Side-chain changes in an antibody Fv against coatomer subunit zeta

The starting design is an antibody Fv that sits against coatomer subunit zeta, with both of its chains gripping one loop of the target.

Target sequence: MDGFMMDIIKGMCIMDNDGNRILAKYYDKNILSTLKEQKAFEKNLFNKTHRSNTEIIMLDGLTCVYKSNVDLFFYVMGNAYENELILLSVLNCLYDSISLILKKNVEKRLVLENLEIIMLAFDEICDGGIILDADPSSVVKRVDLRNDDIPIAEQTVAQVLQSAREQLKWSILK

Starting design: VH: QVQLQESGPGLVKPSETLSLTCTVSGFSISSSSWHWVRQAPGKGLEWLGVIFPTGHPNYNTPFTSRLTISVDTSKNQFSLKLSSVTAADTAVYYCARTDEDNNVHWGQGTLVTVSS VL: EIVLTQSPDFQSVTPKEKVTITCRASQSVHDVLHWYQQKPDQSPKLLIKHTSELVSGIPSRFSGSGSGTDFTLTINSLEAEDAATYYCQQHYGQRWTFGQGTKLEIK

In silico complex, binder last:
Amino acid sequence: MDGFMMDIIKGMCIMDNDGNRILAKYYDKNILSTLKEQKAFEKNLFNKTHRSNTEIIMLDGLTCVYKSNVDLFFYVMGNAYENELILLSVLNCLYDSISLILKKNVEKRLVLENLEIIMLAFDEICDGGIILDADPSSVVKRVDLRNDDIPIAEQTVAQVLQSAREQLKWSILK
Amino acid sequence: QVQLQESGPGLVKPSETLSLTCTVSGFSISSSSWHWVRQAPGKGLEWLGVIFPTGHPNYNTPFTSRLTISVDTSKNQFSLKLSSVTAADTAVYYCARTDEDNNVHWGQGTLVTVSS
Amino acid sequence: EIVLTQSPDFQSVTPKEKVTITCRASQSVHDVLHWYQQKPDQSPKLLIKHTSELVSGIPSRFSGSGSGTDFTLTINSLEAEDAATYYCQQHYGQRWTFGQGTKLEIK
């Protein structure tokens, strides 16, 4: 698989308004491979981005794209010469997937309450630095199907209508 | 020295599209973030949006449905289009540039009046 | 949206006196708070960035302080040319908002 698949993503993370990690994944065996290195990088990344008027910075040989909302900062990192538009598409997919999961209420409390589902979204988007999916509707559909484990015989009419409304909502948002 | 100059019609009819251009001299447009800000007569400053070096825009929420900011690198210009205008859109419109140190350079502003 | 509220809206001041203008943010903006001066029929002019960093070419009688939600612009020994409207501005989260402005007149 080495000929077609390239390690594009070096890491993805979510931080709070104080620069503290909420969720992070780092994919390179040699870059930011220890928790100590990751925490030092994350502190520096937050300090440089919470003041910035841009979407992109270069830090420690990495291209970092980021987005913020209310009380959260979202980051995607690639190597120094990575196409920033690819990194932005992954960042937008991460944010939009979480927005759909949380019904547009993207804030720290709800992210913390839904960490398991958001972790599944991380893994649907990227594995081992390889981009698997950059379409938020597709990501959320796969995450949602894993959570529909209630047997059909036990579903009520209200539950079926709720699920149908949610699926229609996802289709319209795409 | 970097200079920014707004241009466009000073009078726009209601329901039509307000269109302004900011011409940049002394600096390449593709290496900075470019903003539009307006100020209604006797009122404060209101941020409309920005376009980043990547070409990605970010609009102030009330304007998301009516506002387009775009760049023309061949002319070293960026532009504003605001559709479906009303008298409430009468203002002085400024273009502005931000650099990596968060210094801000402003154009001189141009008054746009929305009136029949 | 982060709302910035300035105080006072208007102030009439004698030359050579100290002027203080405050800005309160609806949520923390850390130090990402800036001050502008705008004279009639002119573009805004950046005075102070990042709460307390004086912009090159701005007289040292201007200073800024604060953090989080509460910020202050100070003009020591006011001069006649300082008659203007002053705005605080923030860009935390890559979106700008401005305070409503403080108009400063010289007696």
């Amino acid at each position: 698989m080495d000929g077609f698949m390239m390690d594009i993503i070096k890491g993805m993370c979510i931080m709070d308004n104080d620069g503290n990690r909420i969720l992070a994944k780092y994919y390179d065996k040699n870059i930011l491979s220890t928790l100590k290195e990751q925490k030092a990088f994350e502190k520096n990344l937050f300090n440089k981005t919470h003041r910035s008027n841009t979407e992109i910075i270069m830090l420690d040989g990495l291209t970092c794209v980021y987005k913020s909302n209310v009380d959260l900062f979202f980051y995607v990192m690639g190597n120094a010469y990575e196409n920033e538009l690819i990194l932005l598409s992954v960042l937008n997919c991460l944010y939009d997937s979480i927005s759909l999961i949380l019904k547009k209420n993207v804030e720290k409390r709800l992210v913390l309450e839904n960490l398991e589902i958001i972790m599944l979204a991380f893994d649907e988007i990227c594995d081992g630095g390889i981009i698997l999916d950059a379409d938020p509707s597709s990501v959320v559909k796969r995450v949602d199907l894993r959570n529909d484990d209630i047997p059909i015989a036990e579903q009520t009419v209200a539950q079926v209508l709720q699920s149908a409304r949610e699926q229609l909502k996802w289709s319209i948002l795409k | 020295q970097v200079q920014l100059q707004e241009s466009g019609p000073g009078l726009v009819k209601p329901s039509e599209t307000l269109s302004l251009t900011c011409t940049v001299s002394g600096f390449s447009i593709s290496s900075s973030s470019w903003h539009w800000v307006r100020q209604a007569p006797g009122k404060g400053l209101e941020w409309l949006g920005v376009i980043f070096p990547t070409g990605h825009p970010n609009y102030n929420t009330p304007f998301t449905s009516r506002l387009t900011i775009s760049v023309d690198t061949s002319k070293n210009q960026f532009s504003l289009k605001l559709s479906s205008v009303t008298a409430a859109d009468t203002a002085v419109y400024y273009c502005a540039r931000t650099d990596e140190d968060n210094n801000v350079h402003w154009g001189q502003g141009t008054l746009v009046t929305v009136s029949s | 949206e982060i709302v910035l509220t300035q105080s006072p809206d208007f102030q009439s001041v004698t030359p050579k006196e100290k002027v203080t203008i405050t800005c309160r943010a609806s949520q923390s903006v850390h130090d990402v708070l800036h001050w502008y001066q705008q004279k009639p029929d002119q573009s805004p002019k950046l005075l102070i960035k990042h709460t307390s960093e004086l912009v090159s070419g701005i007289p040292s009688r201007f200073s800024g302080s604060g953090s989080g939600t509460d910020f202050t612009l100070t003009i020591n020994s006011l001069e006649a040319e300082d008659a203007a409207t002053y705005y605080c501005q923030q860009h935390y989260g890559q979106r700008w908002t401005f305070g409503q402005g403080t108009k400063l007149e010289i007696k």

All structures and outcomes here are computed predictions, and none has been tested experimentally. Binder residues carry H: or L: for the heavy or light chain, target residues have no prefix, and numbering is sequential along each chain.

The loop runs from His50 to Glu55. L:Asp31 and L:Glu53 form salt bridges with Arg51, while H:Asn102, L:His91 and L:Trp96 hydrogen-bond to Asn53. CDR-H2 lies against Thr54 and Glu55 and reaches the helical residue Leu88. The light chain also covers Asn17, Phe46, Phe73 and the strand from Tyr66 to Ser68. Each variant is made from the best design so far.

H:Thr98Ala against the starting design is a tie in predicted binding. Both side chains rest against Asn53 from CDR-H3, which suggests that threonine's hydroxyl and extra methyl add little. The starting design stays in place.

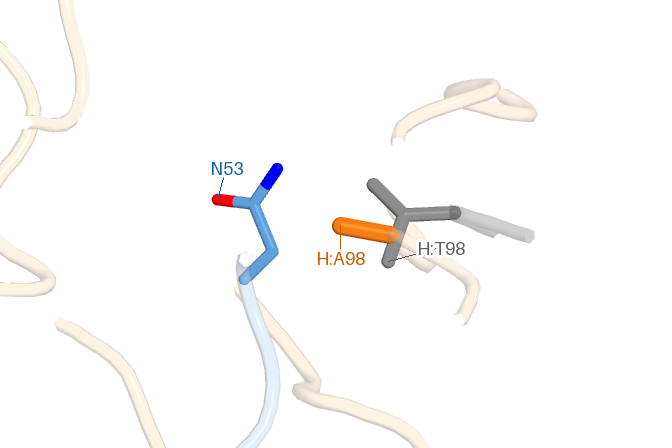
H:Thr98Ala beside Asn53, with the old side chain in gray, the new one in orange and the target in blue. These views use one predicted model apiece and draw its polar contacts as dashes; a bond that most other predictions lack is treated as absent in the text.

The H:Thr54Leu variant looks, in the prediction, like a better binder than the starting design. In CDR-H2, threonine hydrogen-bonds to Glu55 and touches Ile56 and Leu88, whereas leucine lies against Glu84 in the helix. L:Gln94 also gains a hydrogen bond to the Ser68 backbone. The longer nonpolar side chain may reach the helix in a way that seats the whole Fv better. The mutation is kept.

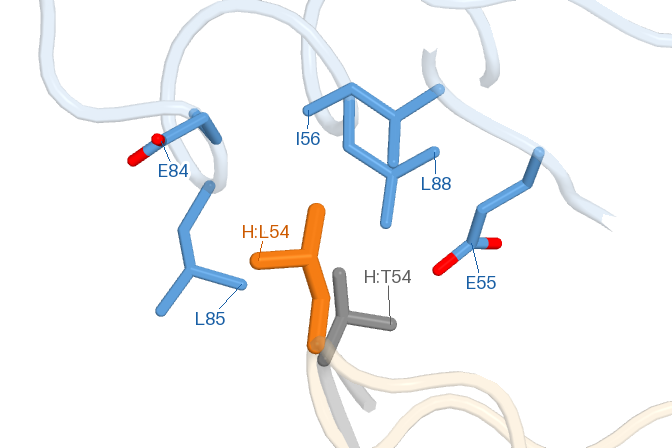
H:Thr54Leu with Glu55, Ile56, Glu84, Leu85 and Leu88.

With H:Leu54Ile, predicted binding is worse. Isoleucine meets Ile56 and Leu85 in place of Glu84, and L:His91 loses its hydrogen bond to Asn53. Like threonine, isoleucine branches right next to the backbone, so shape probably matters here beyond simple hydrophobicity. Leucine stays.

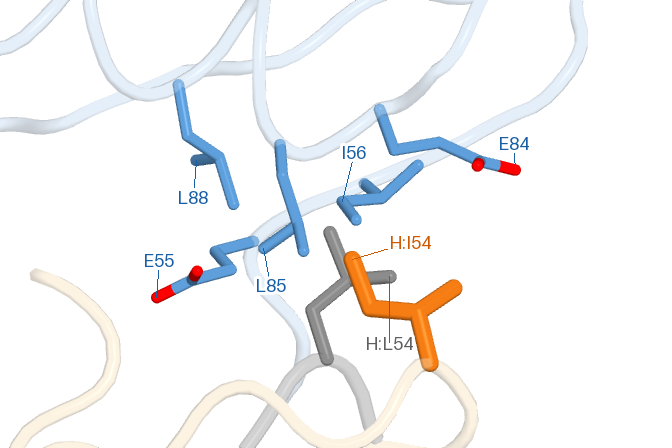
H:Leu54Ile among Glu55, Ile56, Glu84, Leu85 and Leu88.

By the model's reckoning, L:Tyr92His gives a stronger binder than the best design so far. This CDR-L3 histidine keeps tyrosine's hydrogen bond to Asn17 and its packing against Asn17, His50 and Phe73, and adds a hydrogen bond to His50. The backbone of L:Gly93 switches from Ser68 to the His50 backbone, and the backbones of L:Gln94 and L:Ser28 pick up Ser68 and Asn17 respectively, though L:Val32 leaves His50. A smaller ring with its own polar nitrogens plausibly lets the loop settle more closely. Histidine is carried forward.

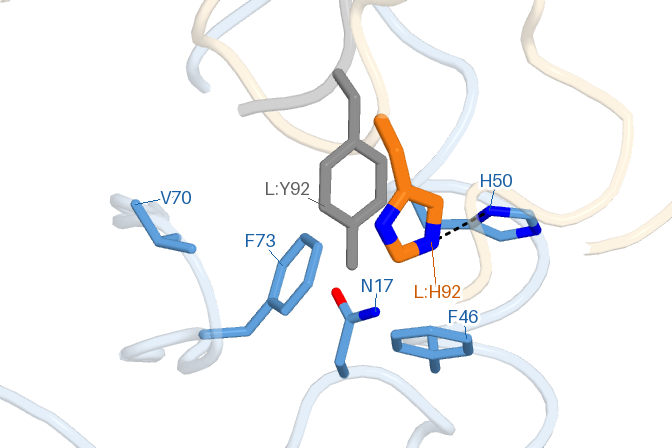
L:Tyr92His with Asn17, Phe46, His50, Val70 and Phe73.

H:Phe52Asn, within CDR-H2, is predicted to strongly disfavor binding. The phenyl ring lies across Thr54 and Glu55, and a small amide presumably cannot replace that broad surface. The variant cannot be placed on the target with confidence, so its new contacts are unknown. Phenylalanine is retained.

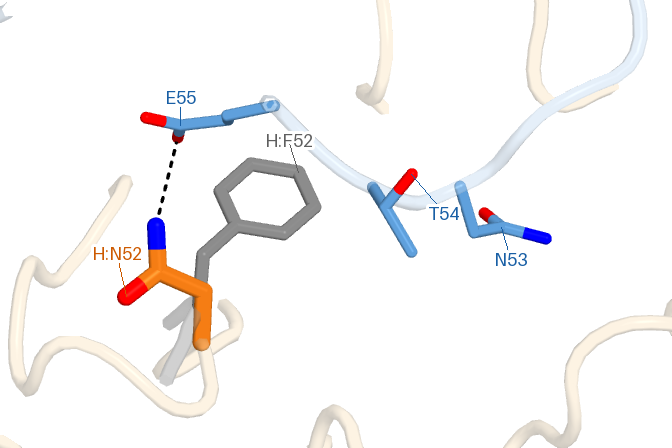
H:Phe52Asn near Asn53, Thr54 and Glu55.

Comparing L:His91Asn with the best design so far, the predicted advantage goes to the variant. Asparagine keeps this CDR-L3 position's hydrogen bond to Asn53 but gives up histidine's packing there and its bond to the Arg51 backbone. Elsewhere, H:Asn58 gains a hydrogen bond to the Ser68 backbone. The local contacts do not explain the gain, although a smaller residue may ease the overall fit. The mutation is kept.

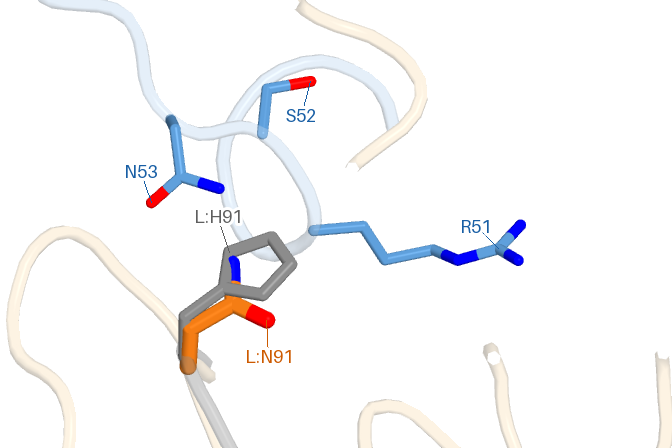
L:His91Asn beside Arg51, Ser52 and Asn53.

The H:Asn102Asp variant comes out as a worse predicted binder than the best design so far. In CDR-H3, asparagine hydrogen-bonds to Asn53 and the Arg51 backbone, and aspartate keeps only the Asn53 bond. The likely reason is that a carboxylate cannot donate a hydrogen to a backbone carbonyl as an amide can. Bonds from H:His56 to Asn92 and from H:Asn58 to Ser68 also go, as does the contact of L:Arg95 with Asn69. Asparagine stays.

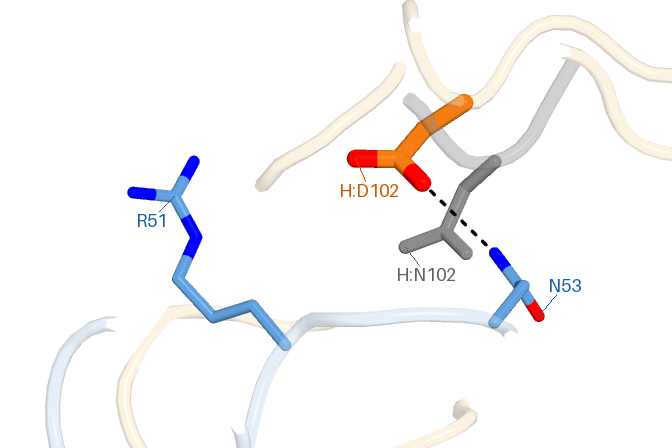
H:Asn102Asp with Arg51 and Asn53.

Under L:His92Tyr, which restores the original residue, modelled binding is far worse. Tyrosine still lies against Phe46, His50 and Phe73 and bonds to the Asn17 backbone, but the His50 hydrogen bond disappears. So do the bonds from L:Ser28 to Asn17 and from H:Asn58 to Ser68, and new contacts from L:Val32 and L:Asn91 evidently do not compensate. The preference for histidine thus holds with asparagine next door, again pointing to its fit with His50. Histidine remains.

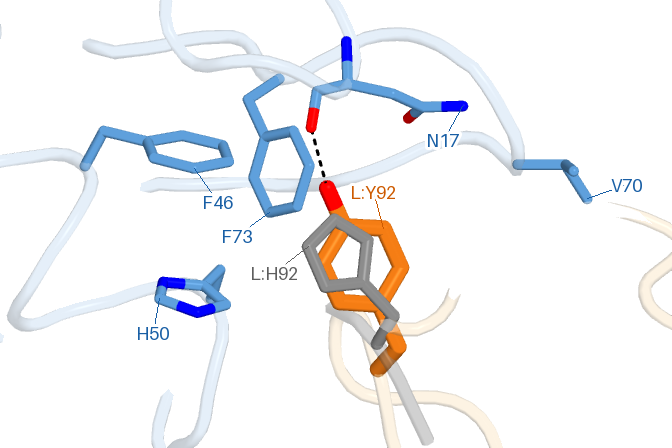
L:His92Tyr among Asn17, Phe46, His50, Val70 and Phe73.

The model rates L:Gly93Asp a much weaker binder than the best design so far. Glycine makes a backbone-to-backbone hydrogen bond with His50, while aspartate only grazes Ser68. L:Asn91 gains a bond to the Arg51 backbone, but L:His50, H:His56 and H:Asn58 lose theirs to Arg51, Asn92 and Ser68 respectively. This part of CDR-L3 may need glycine's small size or flexibility, though the added charge could also be responsible. Glycine stays.

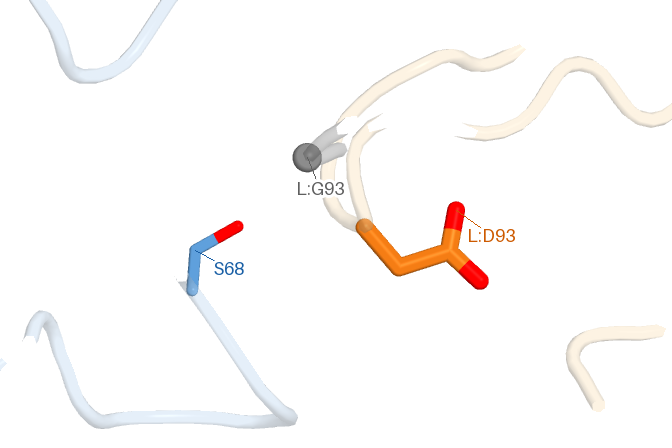
L:Gly93Asp near Ser68, with the old binder laid onto the new pose.

L:Gln94Gly, at the next position in CDR-L3, is expected to work heavily against binding. Glutamine lies along Tyr66 and Lys67 and hydrogen-bonds to the backbones of Thr54, Tyr66 and Ser68. Glycine merely brushes Ser52 and Asn53, and H:Leu54 also loses its hold on Glu55. The glutamine appears to anchor the binder to the target's loop and strand at once, and it is retained.

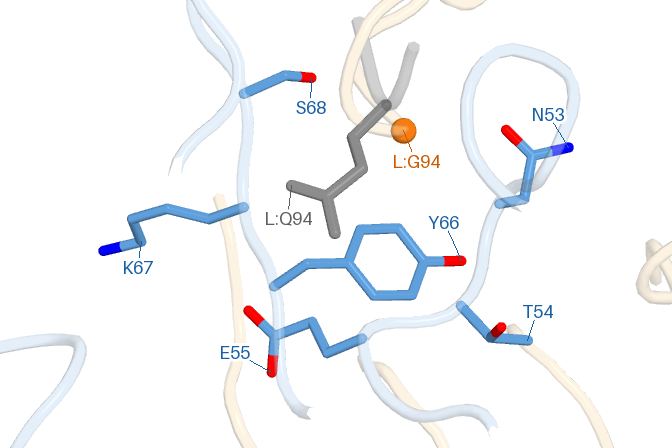
L:Gln94Gly with Asn53 to Glu55 and Tyr66 to Ser68.

H:Glu100Asp versus the best design so far is about even in computed binding. Either acid makes only glancing contact with Ser52 and Thr54, so shortening this CDR-H3 side chain probably has little to disturb. The mutation is not carried forward.

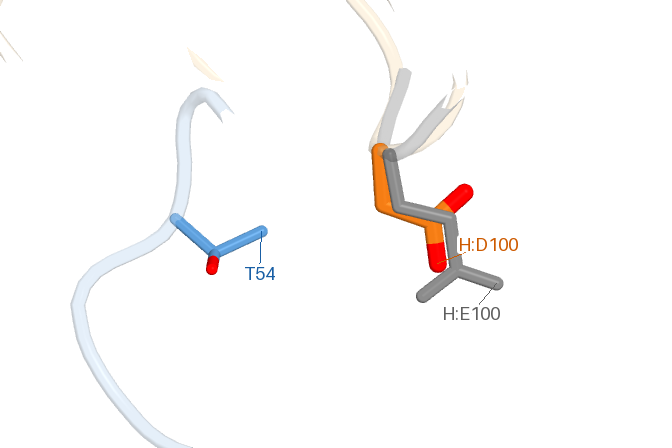
H:Glu100Asp near Thr54.

The H:Phe52Lys variant looks like a far worse binder in the model. Lysine touches Glu55 but loses the ring's contact with Thr54, and it forms no salt bridge despite the neighboring acid. H:His56 shifts from Leu88 toward Asp96, and H:Asn58 lets go of Ser68. Together with the asparagine variant, this suggests that the site needs a flat nonpolar face. Phenylalanine stays.

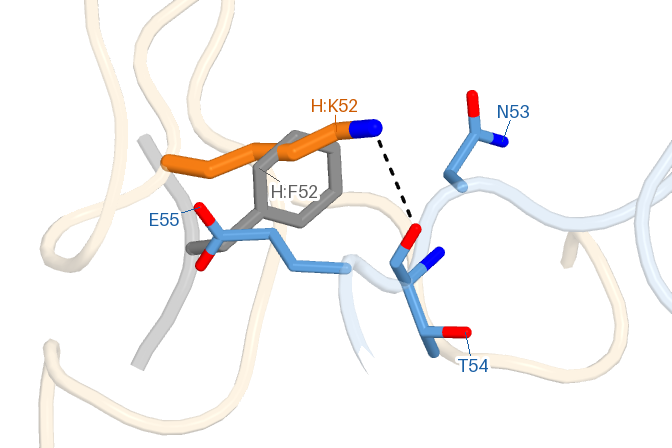
H:Phe52Lys beside Asn53, Thr54 and Glu55.

With H:His56Ser, binding is predicted to be better. This CDR-H2 serine keeps histidine's contact with Leu88 but drops its hydrogen bond to Asn92, and both L:Ser28 and L:His92 lose hydrogen bonds to Asn17. These losses do not account for the improvement, though a small residue may sit more comfortably against the helix. Serine is carried forward.

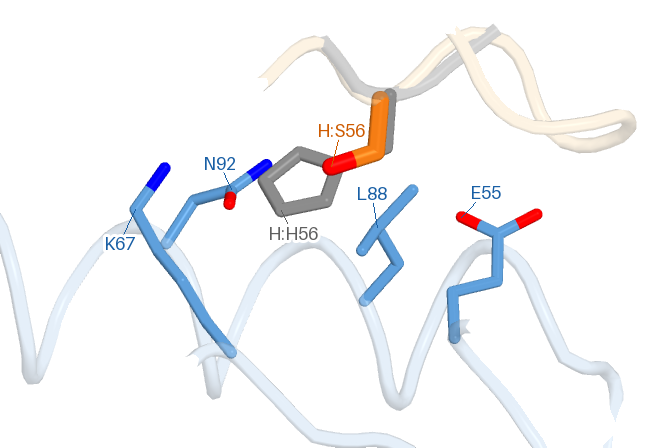
H:His56Ser with Glu55, Lys67, Leu88 and Asn92.

By the model's estimate, L:Gln94Arg makes a much weaker binder than the best design so far. Arginine still touches Tyr66 and bonds to the backbones of Ser52 and Thr54, but it lacks glutamine's hydrogen bonds to the strand. Although L:Gly93 picks up Ser68, H:Asn58 loses it, L:Gln27 loses Val70 and L:His92 comes away from Phe46. Since glycine fares badly too, the position seems to depend on glutamine's length and its ability to both donate and accept hydrogen bonds. Glutamine stays.

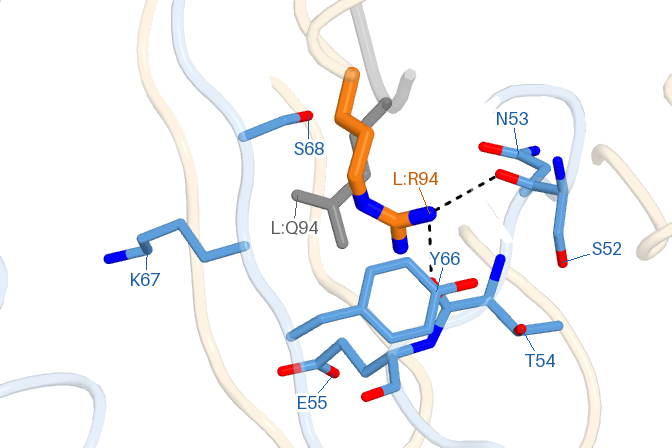
L:Gln94Arg with Ser52 to Glu55 and Tyr66 to Ser68.

The best design overall is H:Thr54Leu/H:His56Ser/L:His91Asn/L:Tyr92His. It is predicted to bind far better than the start, and its interface is modelled with confidence.

Final design: VH: QVQLQESGPGLVKPSETLSLTCTVSGFSISSSSWHWVRQAPGKGLEWLGVIFPLGSPNYNTPFTSRLTISVDTSKNQFSLKLSSVTAADTAVYYCARTDEDNNVHWGQGTLVTVSS VL: EIVLTQSPDFQSVTPKEKVTITCRASQSVHDVLHWYQQKPDQSPKLLIKHTSELVSGIPSRFSGSGSGTDFTLTINSLEAEDAATYYCQQNHGQRWTFGQGTKLEIK

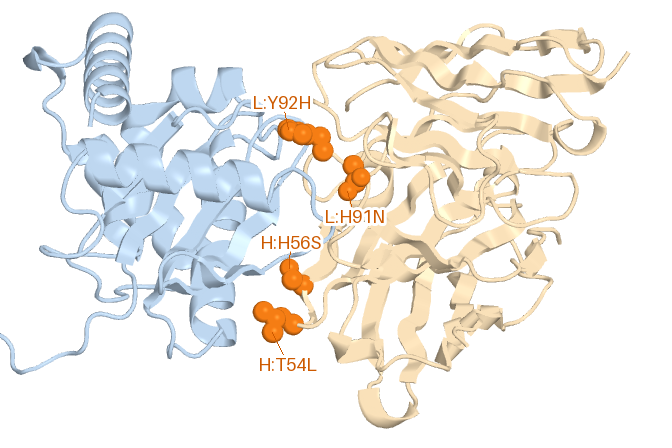
The final complex, with the target in pale blue, the binder in pale orange and the side chains that differ from the start as orange spheres.

Against this target, the predictions favor a closely fitted, polar CDR-L3. That means a small amide at L:91 for Asn53, histidine at L:92 against His50 and the nearby phenylalanines, glycine at L:93 to meet the His50 backbone, and glutamine at L:94 to span loop and strand. In the heavy chain they favor phenylalanine at H:52 over Thr54 and Glu55, leucine at H:54 and a small serine at H:56 toward the helix, and a neutral amide at H:102 for Asn53 and the Arg51 backbone. H:98 and H:100 tolerate the modest trimming tried.

The predictions argue against beta-branched residues at H:54, polar replacements at H:52, tyrosine at L:92 and a missing side chain at L:94. Every charge introduced at a neutral position lowers predicted binding, even beside an oppositely charged target residue. Shape and well-placed hydrogen bonds to the target's backbone appear to matter more here than simply having more contacts.